The starting design is a 120-residue nanobody (VHH), modelled against a putative NADH dehydrogenase/NAD(P)H nitroreductase, F9K07_17435, from Pseudomonadota. All structures and outcomes here are computed predictions, not measurements.

Target sequence: MIDDVAQDALFRHARSHNGWLDREVSTEQIHALYELLKWGPTSVNCSPARFLFLRTPLARERLRPHLAAGNVEKAMSAPVVVVVGYDLAFYEKVPQLFPHRPQAGAAFEGPQNQAHAEQTAFRNGSLQGAYLMLAARALGLDCGPMSGFDAAGVDATFWPGTQVKTNFLCGLGHGDPQRLFARLPRLTFDEACAIQ

Starting nanobody: QVQLVESGGGLVQPGGSLRLSCAASGFTFSKSGMSWVRQAPGEGFEWVSSIWSDGSTEDGDSAKGRFTTSRDDAKNTLYLQMSNLQPEDTGVYYCATAPVFASKSGMGSWGQGTQVTVSS

Co-folded model of the target and the binder:
């Protein structure tokens, strides 16, 4: 079992950050991040998440027209913004990713299966997005997830010619502790859970 | 329990000024960012400004040049000084300890709001 220090880093002390210290995120850290998050479970190993790491100021500026006003400074000041997408054509990689049942992807093909494919891609892409944030915290990085953006604009800008849709944006770096909101309450066990 | 209580709203003529206050309790105010948001009649919420624990501010387009956000950590109070008010500034103004679209129910992470009406 991981110790209390590790649990604190991953959960108890982790925050959603709104501003960043002037420290870089290296290419080595970005690779290490993916090498951890890739082990997150997905249905039929479908792995629908797609990640763009916008590490240069020029790349991040392409987000600006699509951001809600309250997210502009948060995103533009981050050393990396991750565009977290989900690929509606994820099933094309099933023969590679699930080789003992390569035809399993057929259940997601065609217009009759589009709603099922989208639900599958979004659910499993969101699981991989959660693993991104846990992996970042495990590597000593901080996260600033954002949902306030024009998804159609981001998709057209960053996923042109693909079937990838944007799930959320995530600032990645070393968070400034003076740029935090108050910690919000959580539901009690009895409010969210039951044991049967 | 987080409690936020806005005050200082009222009726004012175009070009006028108001100072809004937000009394905060139930959390460590001095270590927390705070925001002002507003909702015009029949509209969604608009972010007005944020102020961080070091006193630095981030202003939305509606606030730049006209509104000043400040805080008094000794009194656990957030302020919005509004000047040169125009009819389009009419709405309910809320303070919040969290992103704009947290629940308003029970006055948890944001207050009940204070009405600002700008008309001749």

Residues are numbered sequentially along each chain, not by an antibody scheme. The binder sits mainly on a target loop running from Arg179 to Leu184. In CDR1, Phe27 and Ser32 touch the target's Ala182, and Gly33 makes a backbone hydrogen bond with its Leu180. CDR2 gathers around the target's Arg179, while CDR3 meets its Phe181 and Leu184. Along a target helix, Ala69 and Gly70 meet the binder's framework Trp47, and Glu73 meets the binder's Glu58.

Every swap is in the binder, and each mutant is compared with the parent, the best design so far.

## Mutant 1: positions 32 and 98

Problem: Ser32 in CDR1 touches the target's Ala182, and Ala98 in CDR3 its Leu184. Which binds more strongly, the parent or a mutant with Ser32Ala and Ala98Met?

Solution: The parent is predicted to bind far more strongly, and it stays. The mutant cannot be placed reliably. Methionine may be too long for the space, though the lost serine hydroxyl could also matter.

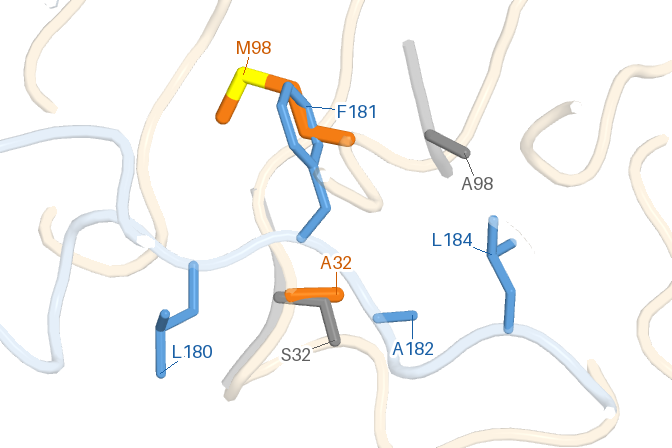
Ser32Ala and Ala98Met on the parent's pose by target Ala182 and Leu184, with old side chains gray, new ones orange and target residues blue. In every panel, a dashed line is a polar contact in that particular model; the discussion ignores those that don't recur across predictions.

## Mutant 2: positions 32 and 50

Problem: Ser32 meets the target's Ala182, while Ser50 in CDR2 grazes its Phe181. If the parent acquires Ser32Tyr and Ser50Gln, which way does binding move?

Solution: Downward, the prediction says, so neither is kept. The mutant's position is uncertain. Both side chains grow, and either may crowd the target loop.

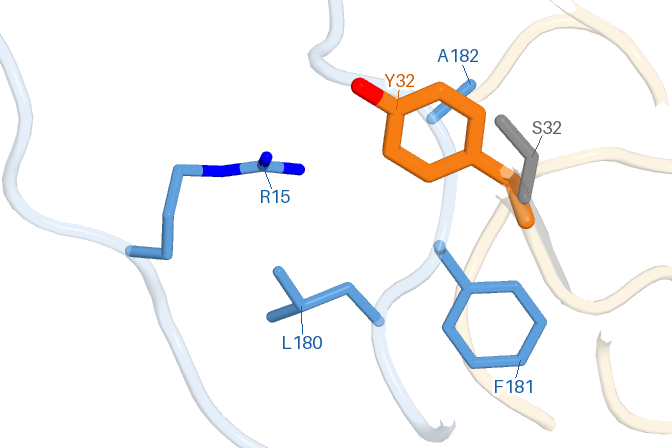
Ser32Tyr near target Arg15, Leu180, Phe181 and Ala182.

## Mutant 3: positions 35, 54 and 97

Problem: Ser35 in CDR1 brushes the target's Phe181, Asp54 in CDR2 forms a salt bridge with its Arg179, and Thr97 in CDR3 skims its Phe181, Ala182 and Leu184. Do Ser35Phe, Asp54Ala and Thr97Ile enhance or reduce affinity?

Solution: They are expected to reduce it sharply and are dropped. No dependable complex emerges. Alanine cannot form the salt bridge, and a ring at 35 may not fit.

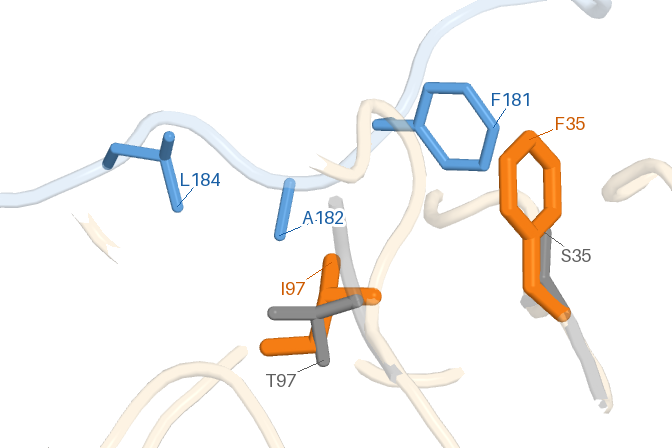
Ser35Phe and Thr97Ile on the parent's pose, by target Phe181, Ala182 and Leu184.

## Mutant 4: positions 52 and 56

Problem: In CDR2, Trp52 lies against the target's Asn18, Arg179 and Phe181, and Ser56 hydrogen-bonds to that arginine. How do Trp52Glu and Ser56Asp rate for binding?

Solution: Very harmful, by prediction, and the parent stands. The model finds no clear placement. Acids might seem to suit an arginine, but these remove a broad ring and crowd negative charge around the binder's Asp54 and Glu58.

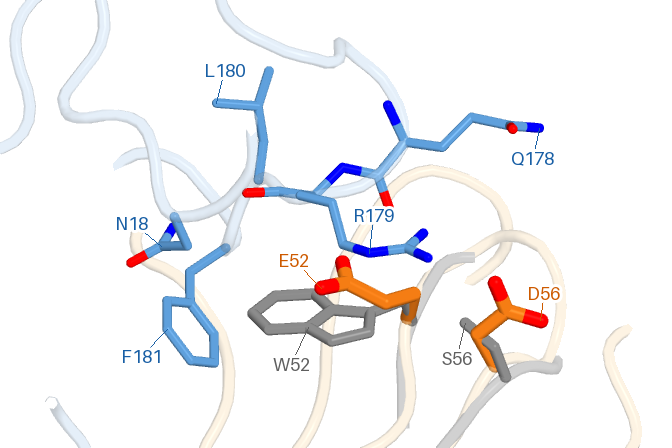
Trp52Glu and Ser56Asp on the parent's pose, by target Asn18, Arg179 and Phe181.

## Mutant 5: positions 52 and 101

Problem: Trp52 touches the target's Asn18, Arg179 and Phe181, while Phe101 in CDR3 has no lasting contact. True or false: Trp52Phe with Phe101Glu favors binding.

Solution: True, as modelled, and this becomes the parent. Phe52 keeps all three contacts, and Glu101 hydrogen-bonds to the target's Ser147. The binder's Ser53 gains a backbone hydrogen bond with the target's Gln178. Its Glu58 takes over the salt bridge to Arg179 from Asp54, which now lies near the target's like-charged Asp176. The added hydrogen bonds plausibly help, though neither swap is tested alone.

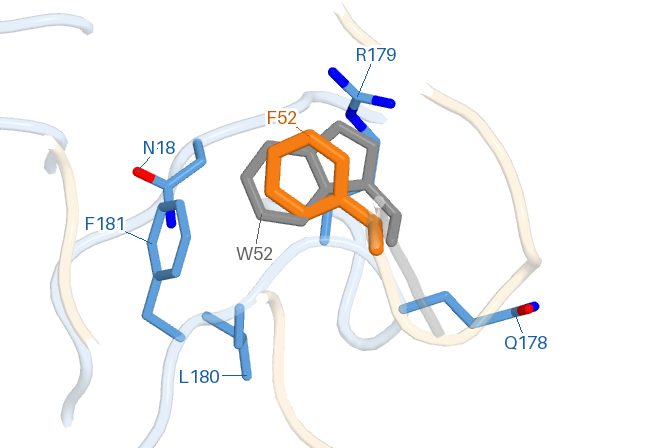
Trp52Phe among target Asn18, Arg179 and Phe181.

## Mutant 6: positions 56 and 97

Problem: Ser56 hydrogen-bonds to the target's Arg179, and Thr97 lightly touches its Phe181, Ala182 and Leu184. Does the binder do better or worse after Ser56Gly and Thr97Glu?

Solution: Much worse, the model suggests, so both are discarded. Its placement is unreliable. Glycine loses the hydroxyl, and glutamate probably suits this nonpolar patch poorly.

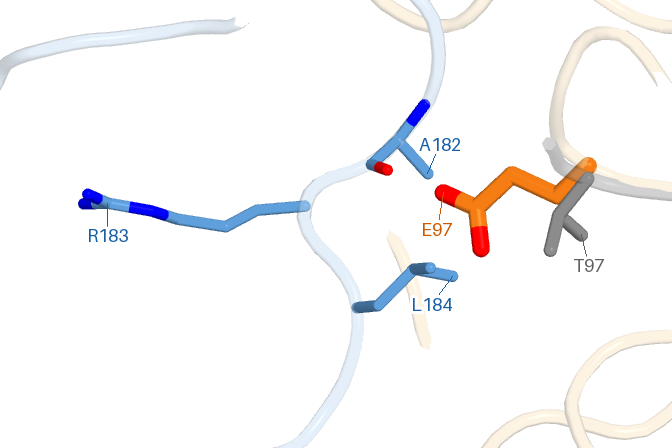
Thr97Glu on the parent's pose, by target Ala182, Arg183 and Leu184.

## Mutant 7: positions 32, 56 and 97

Problem: Ser32 touches the target's Ala182, Ser56 bonds to its Arg179, and Thr97 skims its Phe181, Ala182 and Leu184. Which binds more strongly, the parent or a mutant with Ser32Phe, Ser56Tyr and Thr97Tyr?

Solution: The mutant is predicted to be stronger and becomes the parent. Phe32 spreads across the target's Leu180, Phe181 and Ala182, and Tyr97 settles against its Ala182 and Leu184. Tyr56 lies along the target's Arg179 and Glu73, hydrogen-bonding to the latter. The salt bridge to Arg179 returns from the binder's Glu58 to Asp54. Together, the rings probably cover surface that small side chains leave exposed.

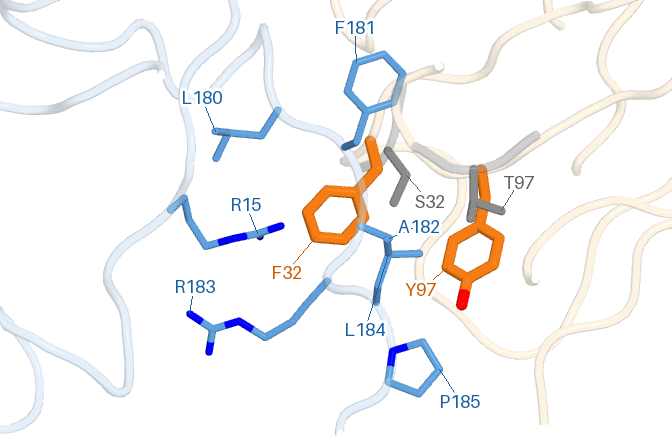
Ser32Phe and Thr97Tyr along target Leu180, Phe181, Ala182 and Leu184.

## Mutant 8: positions 33 and 56

Problem: Gly33 shares a backbone hydrogen bond with the target's Leu180. Tyr56 touches the target's Arg179 and bonds to its Glu73. With Gly33Trp and Tyr56Phe, which way does binding move?

Solution: Steeply downward, by prediction, and the parent stays. No trustworthy complex forms. Tyr56Phe removes only a hydroxyl, so the likelier cause is tryptophan's bulk where two backbones meet.

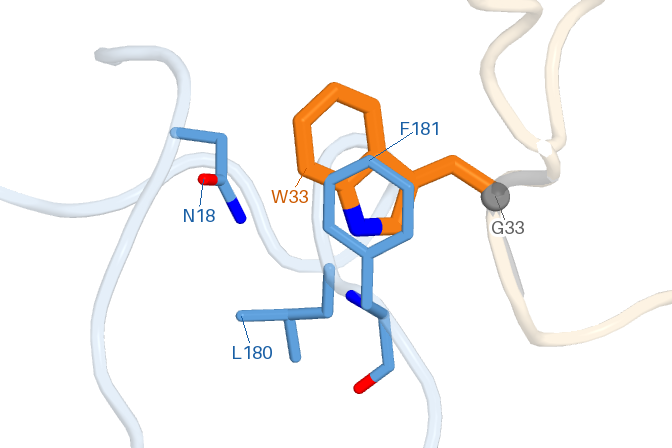
Gly33Trp on the parent's pose, by target Asn18, Leu180 and Phe181.

## Mutant 9: positions 97 and 101

Problem: Tyr97 rests on the target's Ala182 and Leu184, and Glu101 hydrogen-bonds to the side chain and backbone of its Ser147. Do Tyr97Thr and Glu101Phe enhance or reduce affinity?

Solution: They are expected to reduce it and are not kept. Thr97 only grazes the target's Phe181 and Ala182, while Phe101 touches its Gly70 without bonding to Ser147. Undoing these earlier swaps suggests that at least one contributes.

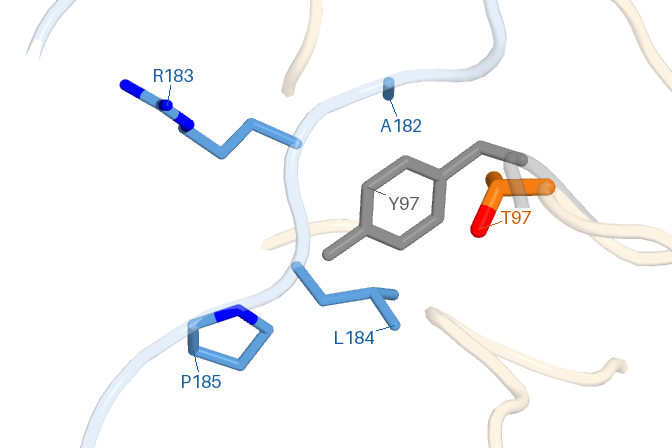
Tyr97Thr beside target Ala182, Arg183 and Leu184.

## Mutant 10: positions 32, 35 and 109

Problem: Phe32 covers the target's Leu180 to Ala182, Ser35 brushes its Phe181, and Ser109 in CDR3 brushes its Leu184. How do Phe32Asn, Ser35Asp and Ser109Thr rate?

Solution: Strongly harmful, as computed, so the parent remains. The binding arrangement is unresolved. Losing a ring and placing a charge near the target's Phe181 could both be costly.

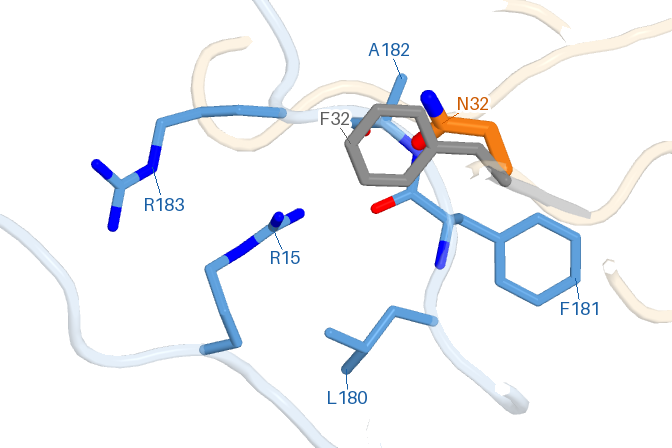
Phe32Asn on the parent's pose, by target Leu180, Phe181 and Ala182.

## Mutant 11: positions 53 and 101

Problem: Ser53 in CDR2 hydrogen-bonds to the backbone of the target's Gln178, and Glu101 bonds to its Ser147. True or false: Ser53Pro with Glu101Phe favors binding.

Solution: False; the pair is predicted to disfavor it greatly and is dropped. The mutant has no settled position. Proline lacks both a backbone NH and a hydroxyl, and phenylalanine lacks the carboxylate, so two polar anchors are probably lost.

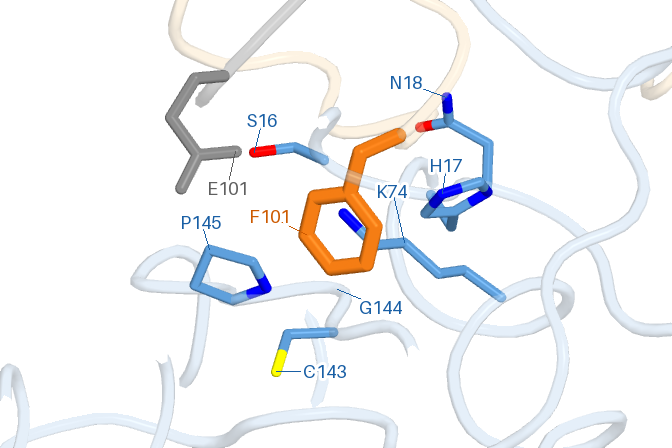
Glu101Phe on the parent's pose, near target His17, Asn18, Lys74 and Pro145.

## Mutant 12: positions 32 and 54

Problem: Phe32 covers the target's Leu180 to Ala182. Asp54 touches the target's Gln178 and pairs with its Arg179, close to its acidic Asp176. Is binding better or worse after Phe32Ile and Asp54Leu?

Solution: Far worse, in the model, and neither is kept. The complex is poorly defined. Leucine removes a possible repulsion but also the salt bridge, and branched isoleucine may not replace a flat ring.

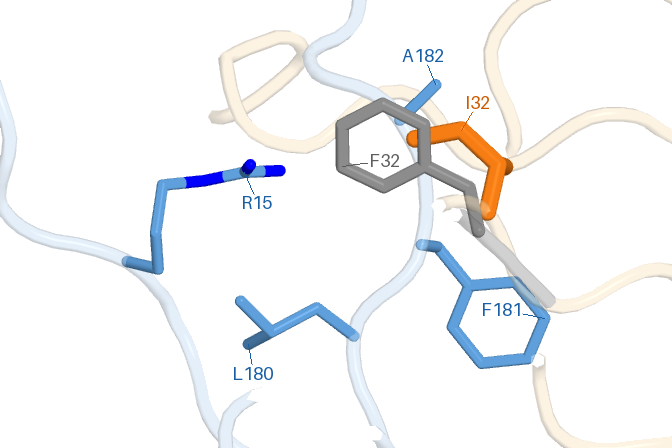
Phe32Ile on the parent's pose, by target Leu180, Phe181 and Ala182.

## Mutant 13: positions 35 and 56

Problem: Ser35 grazes the target's Phe181, and Tyr56 lies along its Arg179 and Glu73, bonding to the latter. Which binds more strongly, the parent or a mutant with Ser35Thr and Tyr56Phe?

Solution: The mutant is predicted to be stronger and takes over as parent. Thr35 still only grazes Phe181, and Phe56 keeps both neighbors without the hydrogen bond, which therefore seems dispensable. The binder's Val100 now meets the target's Gly70, and its Glu58 loses a close like-charge approach to the target's Glu73. These indirect shifts may explain the gain.

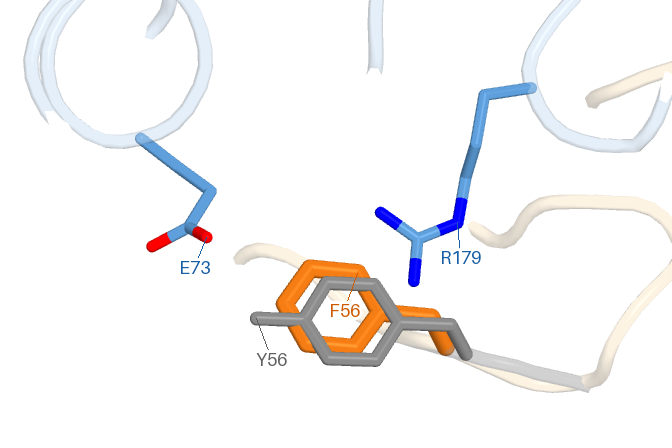
Tyr56Phe beside target Glu73 and Arg179.

## Mutant 14: positions 52, 97 and 99

Problem: Phe52 meets the target's Asn18, Arg179 and Phe181, Tyr97 its Ala182 and Leu184, and Pro99 in CDR3 its Phe181. With Phe52Arg, Tyr97Phe and Pro99Leu, which way does binding move?

Solution: Far downward, by prediction, leaving the parent in place. No reliable placement is found. Arginine at 52 may repel the target's Arg179, and losing proline may loosen CDR3.

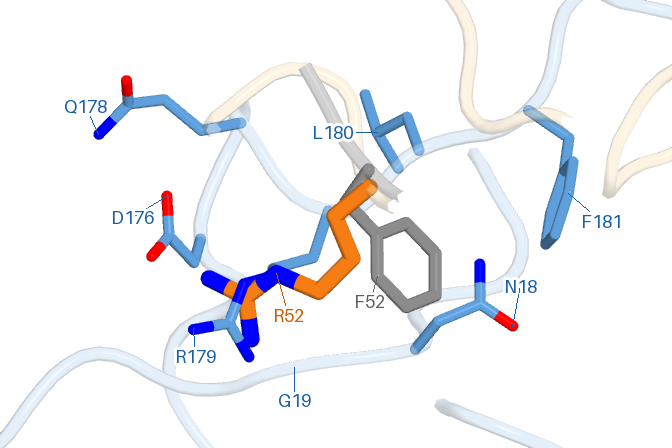
Phe52Arg on the parent's pose, by target Asn18, Arg179 and Phe181.

## Mutant 15: positions 52, 54 and 56

Problem: Phe52 and Phe56 both touch the target's Arg179, and Asp54 forms a salt bridge with it. Do Phe52Leu, Asp54Glu and Phe56Ile enhance or reduce affinity?

Solution: They are expected to reduce it heavily and are discarded. The mutant's position is in doubt. Charge and hydrophobic character survive, which suggests that ring shape or the acid's length matters here.

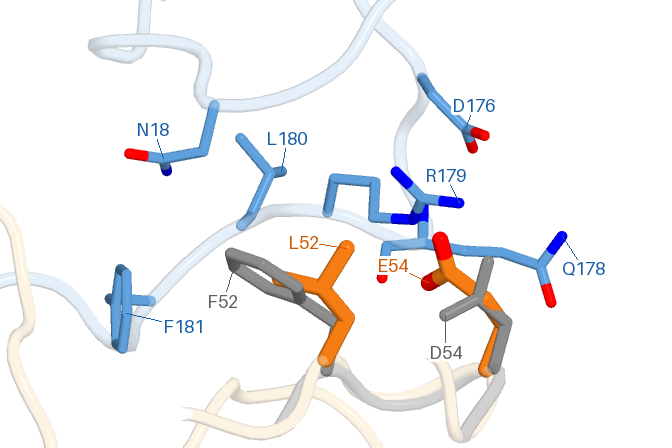
Phe52Leu and Asp54Glu on the parent's pose, by target Asp176, Arg179 and Phe181.

## Mutant 16: positions 97, 99 and 109

Problem: Tyr97 rests on the target's Ala182 and Leu184, Pro99 touches its Phe181, and Ser109 skims its Leu184. How do Tyr97Pro, Pro99Phe and Ser109Ile rate?

Solution: Harmful, as modelled, so the parent stays. Phe99 reaches the target's Gly70 and Phe181, but Pro97 only brushes its Phe181 and Ala182, and Ile109 makes no lasting contact. The binder's Val100 loses Gly70, and its Glu101 loses the bond to the target's Ser147 backbone. Moving the proline probably reshapes CDR3.

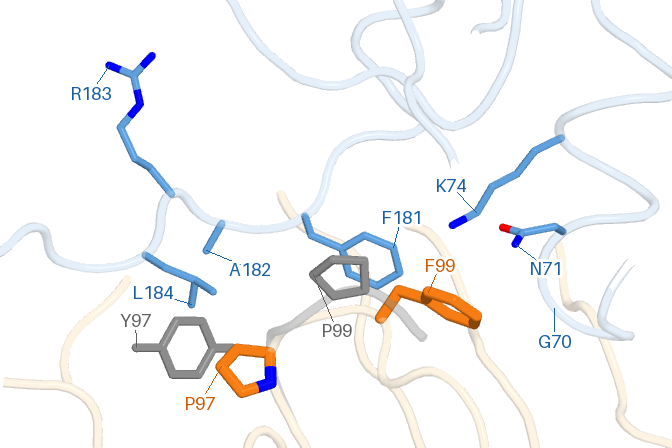
Tyr97Pro and Pro99Phe near target Gly70, Phe181, Ala182 and Leu184.

## What the target wants

The best design is mutant 13, carrying Ser32Phe, Ser35Thr, Trp52Phe, Ser56Phe, Thr97Tyr and Phe101Glu. It is predicted to bind far better than the start, with a confidently modelled interface.

Final nanobody: QVQLVESGGGLVQPGGSLRLSCAASGFTFSKFGMTWVRQAPGEGFEWVSSIFSDGFTEDGDSAKGRFTTSRDDAKNTLYLQMSNLQPEDTGVYYCAYAPVEASKSGMGSWGQGTQVTVSS

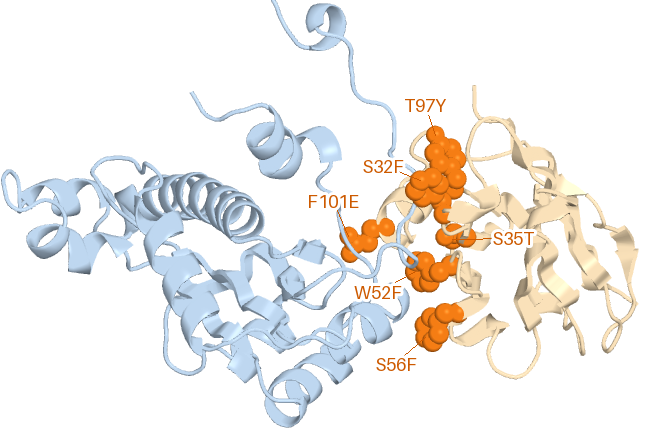
The final complex, with the target pale blue, the binder pale orange and side chains that differ from the start as orange spheres.

The predictions favor aromatic rings along the target loop: Phe32 over Leu180 to Ala182, Tyr97 on Ala182 and Leu184, and Phe52 and Phe56 against Arg179. They also favor polar anchors. The binder's Gly33 and Ser53 bond to the backbone of the target's Leu180 and Gln178, and its Asp54 pairs with Arg179. Its Glu101 finally hydrogen-bonds to the target's Asn71, Ser147 and Gly148. The binder's Trp47 and Val100 rest on the target helix at Gly70, while compact Thr35, Ala98 and Pro99 lie beside the target loop.

Since swaps always come in groups, individual preferences remain inferences. The predictions argue against bulk at binder positions 33, 35 and 98, charge at 35, 52 and 97, and proline at 53 or 97. They also disfavor giving up the acids at 54 and 101, or trading the rings for aliphatic side chains.